Designing a minibinder against a Shedu SduA domain protein

A tryptophan sits in a loop at one side of this binding site, which continues across a strand and onto a methionine-rich terminal helix. The target is a Shedu anti-phage system protein from Gammaproteobacteria, possibly just one domain of it. Every structure and binding effect described here was computed, and none was measured.

Target sequence: MEVPIGNFRADMVLQYEQSHRRVLLVELERHLDQIFKKDNRLRSKVTHASQQVEDWIGEIRSGKNNIPDWLKREYVVEGAVVIGRSKNLTVSQKDTLRVINTNRIVKIMTYDDLLEQMMRLISIL

Starting binder, 67 residues: SDKLPVRTNKKIARFLFEYFRPELKKKAADATIIETDNGFIAIDKEGDKVSLTLEKEGGYYVVTVER

Predicted complex (target, then binder):
């Protein structure tokens, strides 16, 4: 069952407590799905999922929803759409994704990126 | 101490717990391992601890790494 946060339900919530107060709201898509269309633009399911997570972040920040006790007001809330695998991206597509992610509060990540990030966070604990 | 709780459904939580467990134990190869009923605690020679737990919380599950 998904994690309830006010009026929405997240597939996964990654929280870093104490020294860093950040929360990552995660929408999980299929690891077999492609991120990009043939013309190297994002697939509509990716942009739709990204917008959905942005809307959730907006609701949390506005104070409109009942927020769980474990999600403190001082936490910085970010988001991710997790889809596909890194081995299926070209170098150009990886570069494009890096640029896209620079200016968004919702990152688009592969499953490999997510696991690598989690292991990196665990290593620096 | 710092904590990394991951809240998700049962299937993903179990996967993450089983994914983290060998990696954390490998990093603590010469540490003392104390198995608990829902995870483990690894204590190195210097007394530094890392723990991994899996807990049910209402309708979802929480995998926590703590140091």
């Amino acid at each position: 069952m998904e994690v309830p946060i006010g009026n929405f339900r997240a597939d996964m919530v990654l929280q870093y407590e104490q020294s860093h107060r950040r929360v990552l709201l995660v929408e999980l898509e299929r690891h077999l799905d492609q991120i990009f269309k043939k013309d190297n633009r994002l697939r509509s399911k990716v942009t739709h999922a990204s917008q959905q997570v942005e809307d959730w972040i907006g609701e949390i920040r506005s104070g409109k929803n009942n927020i769980p006790d474990w999600l403190k007001r001082e936490y910085v809330v970010e988001g991710a759409v997790v889809i596909g695998r890194s081995k299926n991206l070209t170098v150009s597509q990886k570069d494009t994704l890096r640029v896209i992610n620079t200016n968004r509060i919702v990152k688009i990540m592969t499953y490999d990126d997510l696991l690598e990030q989690m292991m990196r966070l665990i290593s620096i604990l | 101490s710092d904590k990394l709780p991951v809240r998700t459904n049962k299937k993903i939580a179990r996967f993450l717990f089983e994914y983290f467990r060998p990696e954390l134990k490998k990093k603590a190869a010469d540490a003392t391992i104390i198995e608990t009923d829902n995870g483990f605690i690894a204590i190195d020679k210097e007394g530094d601890k890392v723990s991994l737990t899996l807990e049910k919380e209402g309708g979802y599950y929480v995998v926590t790494v703590e140091r």

In the starting model, the binder's first strand paired with the target from Asp11 to Glu17. Its first helix lay against the target's Leu115, Met118, Met119 and Ile122, and its last strand reached the target's Trp70 and Leu125. All replacements below were in the binder, and each variant was built on the best design so far and compared with it.

1. Thr8Asn made the modelled interaction much weaker and was dropped. Thr8, in the binder's first strand, had hydrogen bonded to the backbone of target Asp11 and rested against Met12. The variant could not be placed reliably. Asparagine lacks threonine's methyl group and favors strands less, which may have unsettled the pairing.

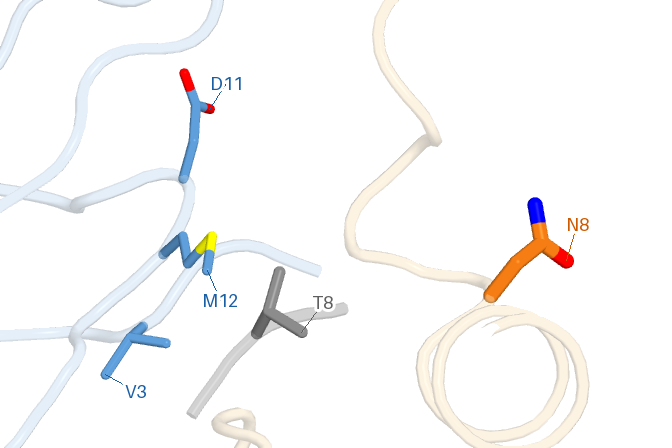
Thr8Asn laid onto the earlier pose near target Val3, Asp11 and Met12, with the old side chain gray, the new one orange and target residues blue. Each close-up shows one of several predicted models, with close polar atoms joined by dashes; the discussion ignores those that don't recur across predictions.

2. With Asp2Leu, Glu23Asp and Arg67His, the design scored far below the start. Loop residue Asp2 had touched target Gln18 and Leu125, helical Glu23 had met Met119, and terminal Arg67 had lain against Leu125 and hydrogen bonded to its backbone. Shorter side chains at 23 and 67 might have fallen short, but no dependable pose emerged to show this.

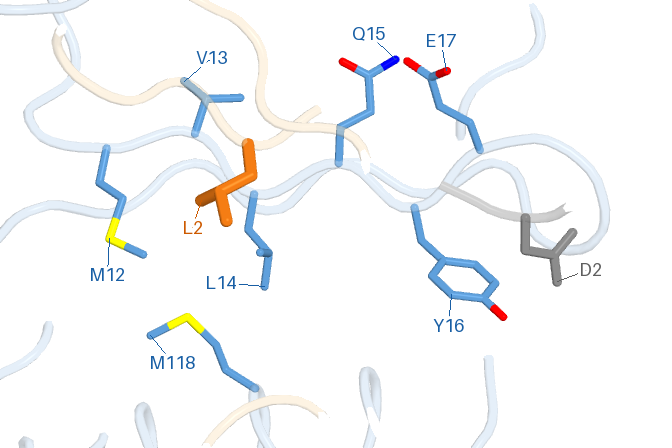
Asp2Leu overlaid on the earlier pose, beside target Met12 through Glu17 and Met118.

3. Leu4Asn, Asn9Val and Glu23Phe also weakened the modelled interaction greatly. The binder's Leu4 had nestled among target Leu14, Tyr16 and Leu121, while Asn9 had touched Met1 and Glu23 had touched Met119. The binding mode became uncertain. A polar amide in leucine's greasy pocket was a plausible cause, though it was not tested alone.

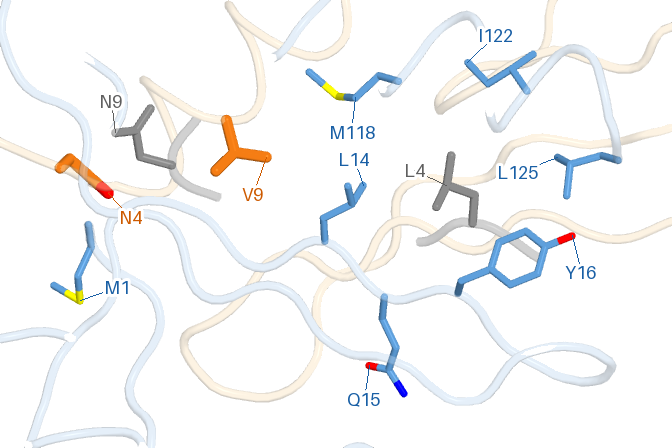
Leu4Asn and Asn9Val on the earlier pose, with target residues including Met1, Leu14, Tyr16 and Met118.

4. Lys3Arg and Ile12Trp made the modelled interaction stronger, and both were carried forward. Arg3 kept the backbone hydrogen bond to target Glu17 and added side-chain contact and a salt bridge with it. In the binder's helix, Ile12 had reached only target Leu28, whereas the broad Trp12 ring also covered Met12 and Tyr111. Nearby, binder Phe15 gained target Leu115 and binder Leu16 gained Met12. Either replacement could have supplied the benefit.

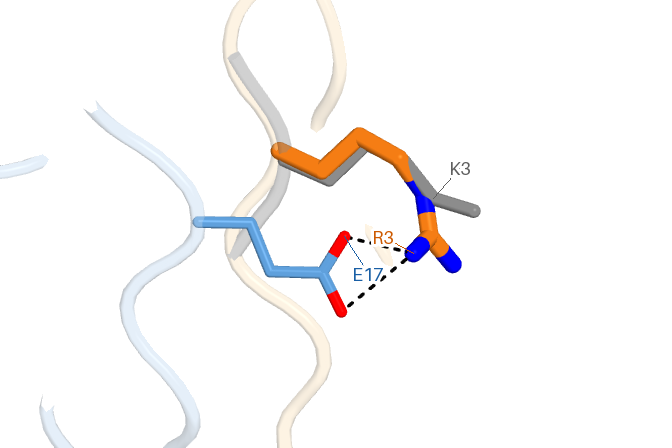
Lys3Arg beside target Glu17.

5. The variant with Arg3Leu and Arg7Val scored far below the best design so far. Leucine could not keep the salt bridge to target Glu17. Arg7 had spanned target Val3 and Trp70, hydrogen bonded to Gln15 and paired its backbone with Val13. Valine has neither that reach nor a polar tip, a possible reason why no convincing complex was predicted.

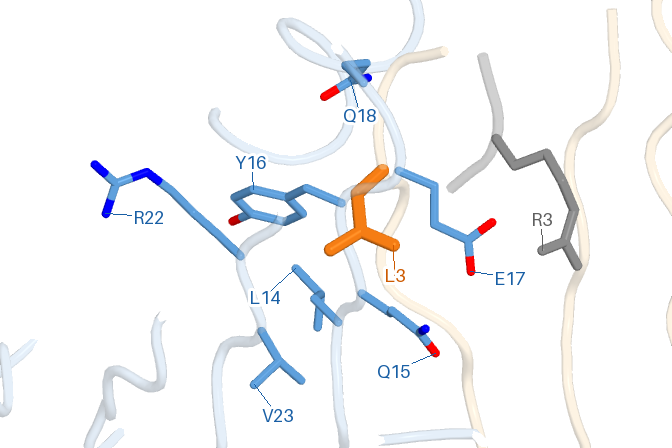
Arg3Leu superimposed on the earlier pose, near target Leu14 through Gln18, Arg22 and Val23.

6. Arg7Ile with Arg67Val left the modelled interaction much weaker. Both swapped a long, charged side chain for a branched hydrophobe, which could not offer Arg7's hydrogen bond to target Gln15 or match Arg67's reach toward Leu125. The pose was too uncertain to assign the loss to either.

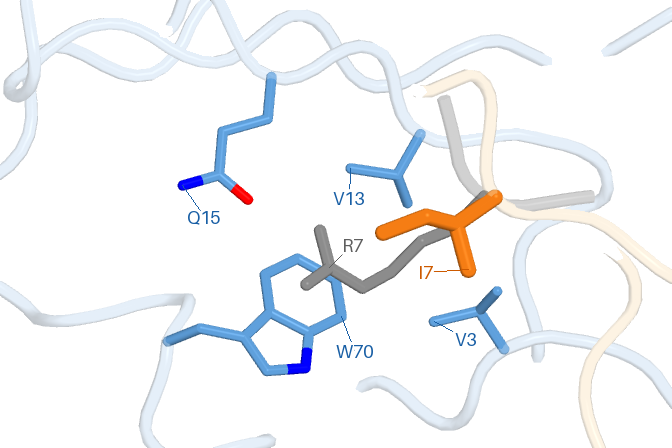
Arg7Ile with target Val3, Val13, Gln15 and Trp70.

7. Pro5Ile, Tyr19Glu and Glu23His together scored above the best design so far and were kept. Ile5 preserved the backbone bond and side-chain contact with target Gln15 but lost Glu17, and isoleucine generally suits a strand better than proline. Glu19 only grazed target Leu115 and Met119, which tyrosine had covered. His23 held on to Met119, added Ile122 and hydrogen bonded to Ser123, a sensible fit where hydrophobic surface meets a hydroxyl. Binder Leu4 also gained target Ile122, while Asp2 lost Leu125 and Leu16 lost Met12. The gain belonged to the set as a whole.

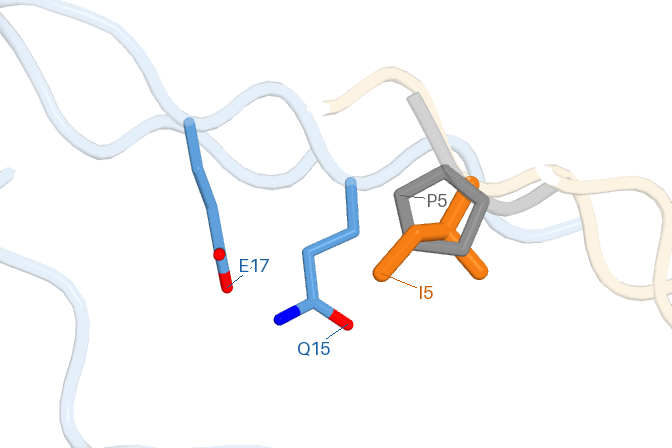
Pro5Ile next to target Gln15 and Glu17.

8. The modelled interaction got weaker with Ile5Val, Leu16Thr and Tyr60Phe. Val5 retained only the backbone bond to target Gln15. Thr16 merely brushed target Met118, where leucine had sat firmly, and Met12. Phe60, in the binder's last strand, lost tyrosine's contacts with target Val3 and Pro4 and its hydrogen bond to Trp70. Hydrophobic contact thus thinned at three places, any of which may have mattered.

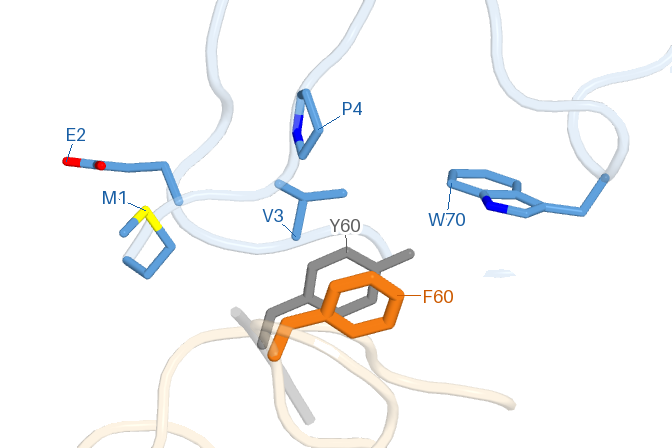
Tyr60Phe near target Met1 through Pro4 and Trp70.

9. Arg7Trp plus Leu16Val scored far below the best design so far. Yet Trp7 kept the hydrogen bonds to target Val13 and Gln15 and the contact with Trp70, trading side-chain contact with Val3 for Val13. Val16 still touched target Met118. The contacts did not explain so large a drop, although the lost charge or valine's poor fit in helices might have contributed.

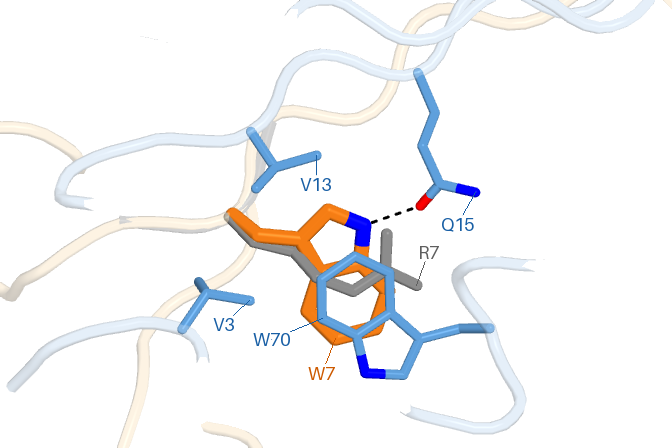
Arg7Trp among target Val3, Val13, Gln15 and Trp70.

10. Combining Arg7Val, Thr8Arg and Glu19Ile made the modelled interaction far weaker. Glu19 had had little contact to lose, but Arg7 and Thr8 had tied the binder's strand to target Asp11, Met12, Val13 and Gln15. No trustworthy pose remained. Moving arginine one place along a strand points it to the opposite face, so Arg8 was unlikely to stand in for Arg7.

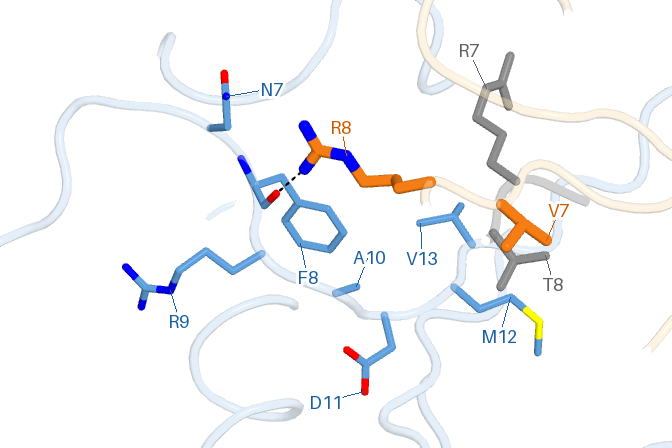
Arg7Val and Thr8Arg alongside target Asn7 through Val13.

11. Glu57Thr left the modelled interaction about the same and was not adopted. Glu57, in the binder's fourth strand, had only skimmed target Trp70, and threonine made no lasting contact. The position appeared to be peripheral.

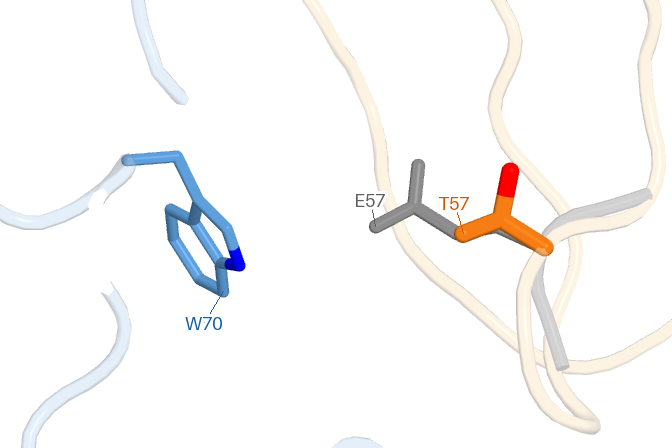
Glu57Thr near target Trp70.

12. Trp12Met scored level with the best design so far, so tryptophan stayed. The binder's new methionine still met the target's Met12 and Tyr111 but no longer Leu28. A flexible hydrophobe apparently served this patch about as well as a large ring.

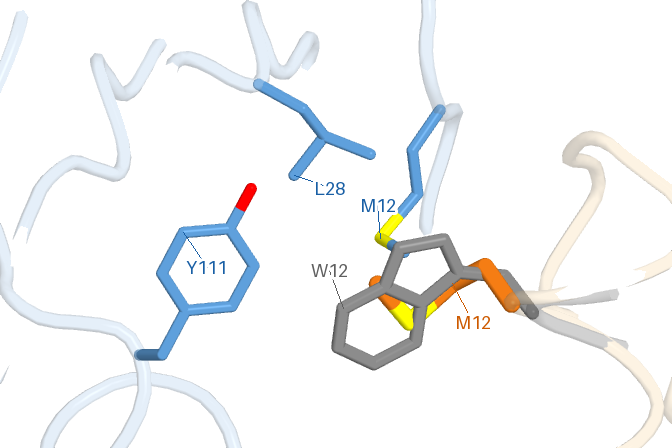
Binder Trp12Met facing target Met12, Leu28 and Tyr111.

13. Trp12Leu with Lys27Leu made no real difference to the modelled interaction and was set aside. Binder Leu12 lost target Tyr111 and only brushed Met12 and Leu28. Leu27, in the same helix, leaned on target Ser123 in place of lysine's hydrogen bonds to the backbone of Ile122 and Ser123. Neither the ring nor those bonds seemed essential, which suggested that Lys3Arg might have mattered more in variant 4.

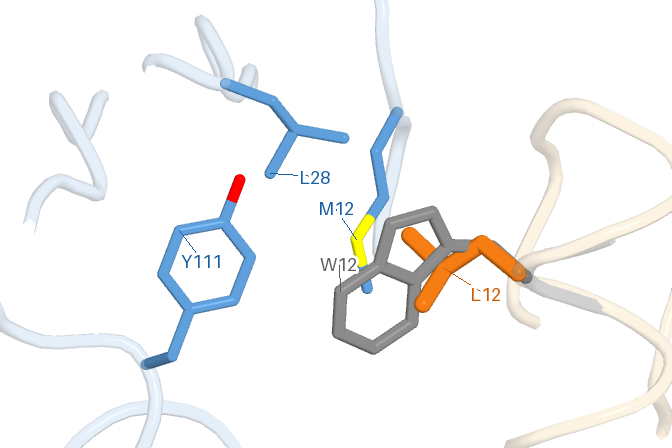
Trp12Leu with target Met12, Leu28 and Tyr111.

14. Arg3Tyr strengthened the modelled interaction and was carried forward. Arginine had engaged only target Glu17, whereas tyrosine lay across Gln15, Tyr16 and Glu17, giving up both the salt bridge and the backbone bond. Neighboring binder Leu4 gained target Leu14 and Met118, while Asp2 lost Gln18. This lone replacement suggested that broad ring contact, with a better-seated Leu4, outweighed the charge pair.

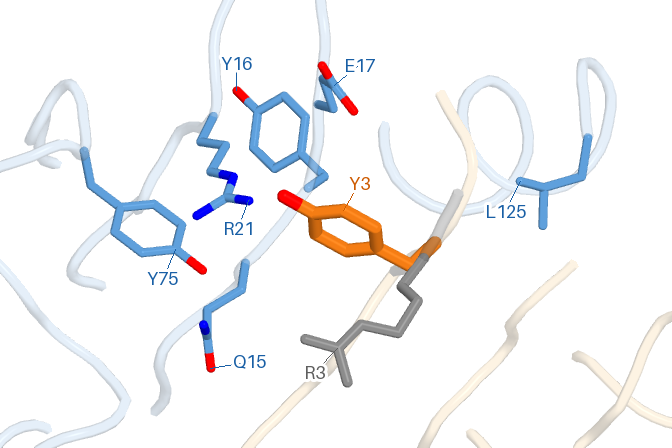
Arg3Tyr with target Gln15, Tyr16, Glu17, Arg21, Tyr75 and Leu125.

15. With Ser1Pro, Leu4Lys and Thr8Val, the design scored far below the best so far. Pro1 lost serine's hydrogen bond to the backbone of target Glu17. Lys4 kept target Tyr16 and Leu121 but lost Leu14, Met118 and Ile122. Val8 still touched target Met12 but had no hydroxyl for Asp11. The pose shifted, with binder Asn9 now pairing with Asp11 and Tyr3 leaving Gln15 and Tyr16. A charge in the hydrophobic pocket and the missing hydroxyl were both plausible causes.

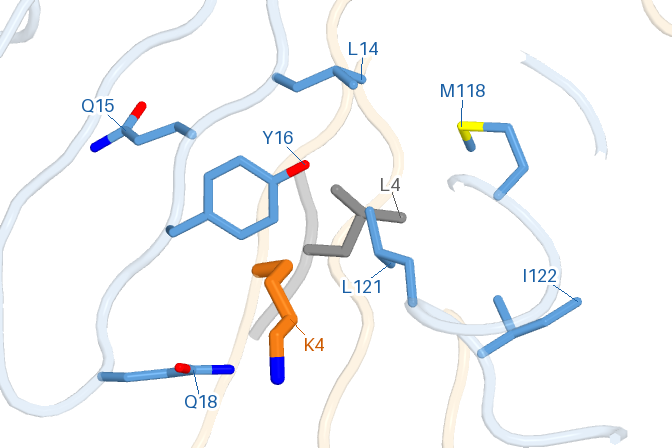
Leu4Lys amid target residues including Leu14, Tyr16, Met118, Leu121 and Ile122.

16. Glu57Trp and Tyr60Phe left the modelled interaction essentially unchanged and were not kept. Trp57 found no stable partner where glutamate had skimmed target Trp70. Phe60 retained target Val3 and Pro4, and Tyr60 had by then already lost its hydrogen bond to Trp70. The hydroxyl looked dispensable here, although phenylalanine had not held these contacts in variant 8.

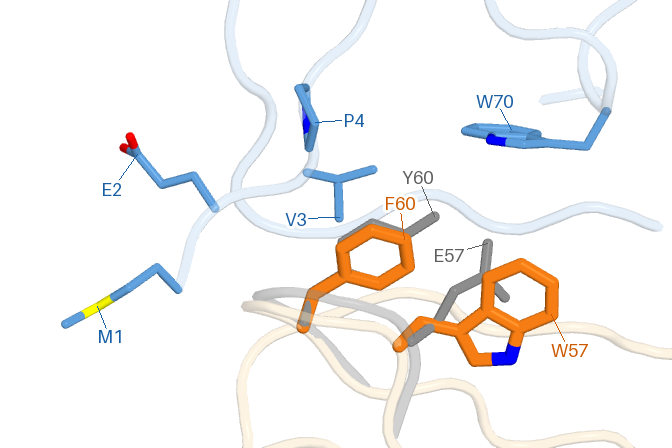
Tyr60Phe and Glu57Trp near target Met1 through Pro4 and Trp70.

17. Leu4Phe with Val65Thr made the modelled interaction much weaker. Phe4 touched the same target residues as leucine, but binder Tyr3 lost Gln15 and Tyr16 while regaining its backbone bond to Glu17, and Val6 lost Leu14. In the binder's last strand, Val65 had sat against target Ile122 and Leu125, whereas Thr65 only grazed Ile122. The ring may have crowded the strand, or the hydroxyl may have suited that oily surface poorly.

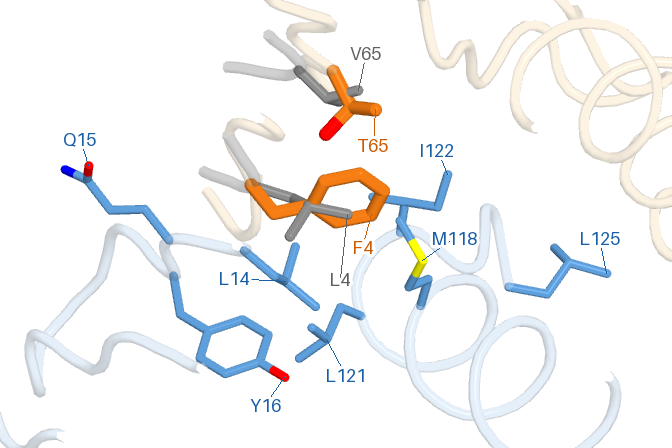
Leu4Phe and Val65Thr with target residues including Leu14, Tyr16, Ile122 and Leu125.

18. Leu16Ile and Lys27Gln scored on a par with the best design so far and were passed over. Ile16 kept target Met118 and added Met12. Lys27 had hydrogen bonded to the backbone of target Ile122, Ser123 and Leu125, and glutamine kept only the bond to Ser123. Position 27 again seemed forgiving, and a hydrophobe of leucine's size appeared adequate at 16.

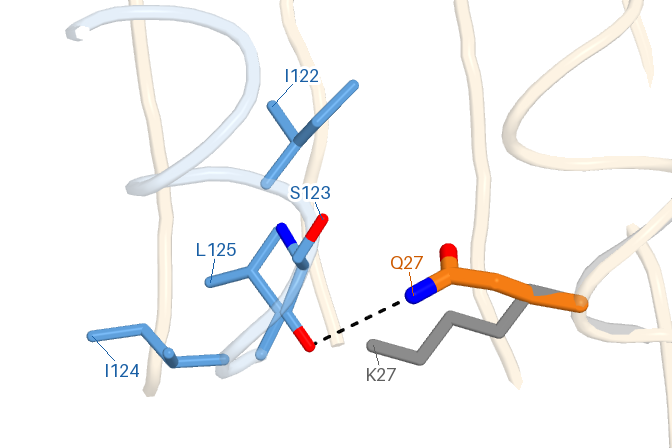
Lys27Gln beside target Ile122 through Leu125.

19. Ile5His neither strengthened nor weakened the modelled interaction appreciably, so isoleucine stayed. Histidine kept the backbone bond to target Gln15 and lost the side-chain contact. That contact therefore seemed minor, making its loss an unlikely explanation for variant 8.

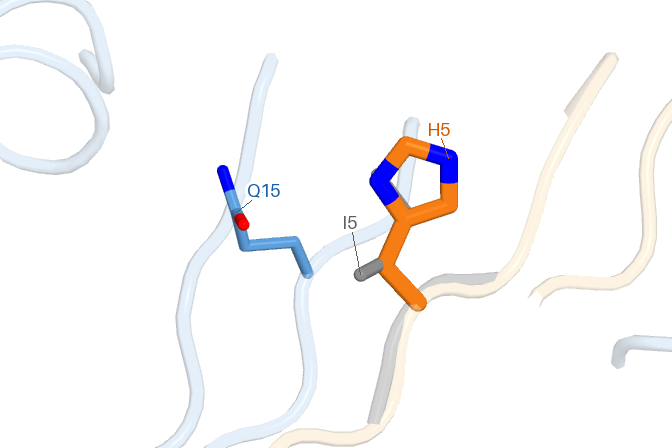
Ile5His beside target Gln15.

The best design overall was variant 14, carrying Lys3Tyr, Pro5Ile, Ile12Trp, Tyr19Glu and Glu23His relative to the start. It scored far above the starting binder, and its interface was predicted with confidence.

Final sequence: SDYLIVRTNKKWARFLFEEFRPHLKKKAADATIIETDNGFIAIDKEGDKVSLTLEKEGGYYVVTVER

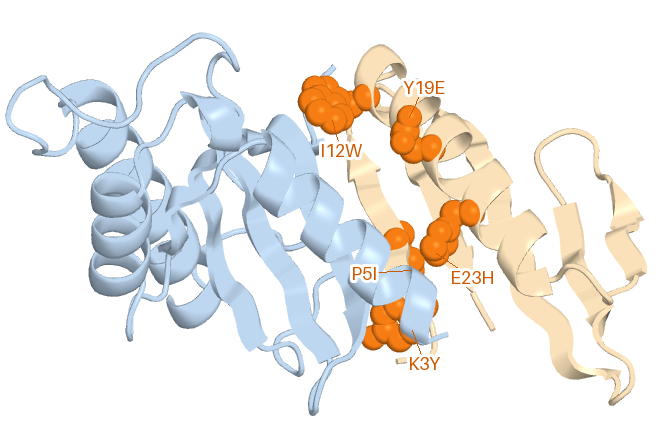
The final complex, with the target pale blue, the binder pale orange and the side chains that differ from the start as orange spheres.

For this target, the predictions favored a binder strand paired along the target's Asp11 to Glu17. Tyrosine did best at binder position 3, covering target Gln15 to Glu17. Leucine at 4 filled the pocket of target Leu14, Tyr16, Met118, Leu121 and Ile122, with Val6 alongside against Met12 and Leu14. Arginine at 7 reached target Val3, Gln15 and Trp70, and threonine at 8 offered a hydroxyl to the Asp11 backbone. Every variant that altered 4, 7 or 8 scored far lower, though only Thr8Asn was tested alone.

Around that strand, the models favored a leucine-sized hydrophobe at binder position 16 against target Met118, and valine at 65 against Ile122 and Leu125. His23 met target Met119, Ile122 and Ser123 as part of a beneficial set, and Phe20 and Leu24 covered the same helix but were never varied. Position 12 accepted several hydrophobes, while 5, 27 and 57 left some freedom and an aromatic ring at 60 could cover target Val3 and Pro4. On these predictions, the changes to avoid were polar or bulkier residues at 4, loss of Arg7 or Thr8, and probably smaller or polar side chains at 16 and a hydroxyl at 65.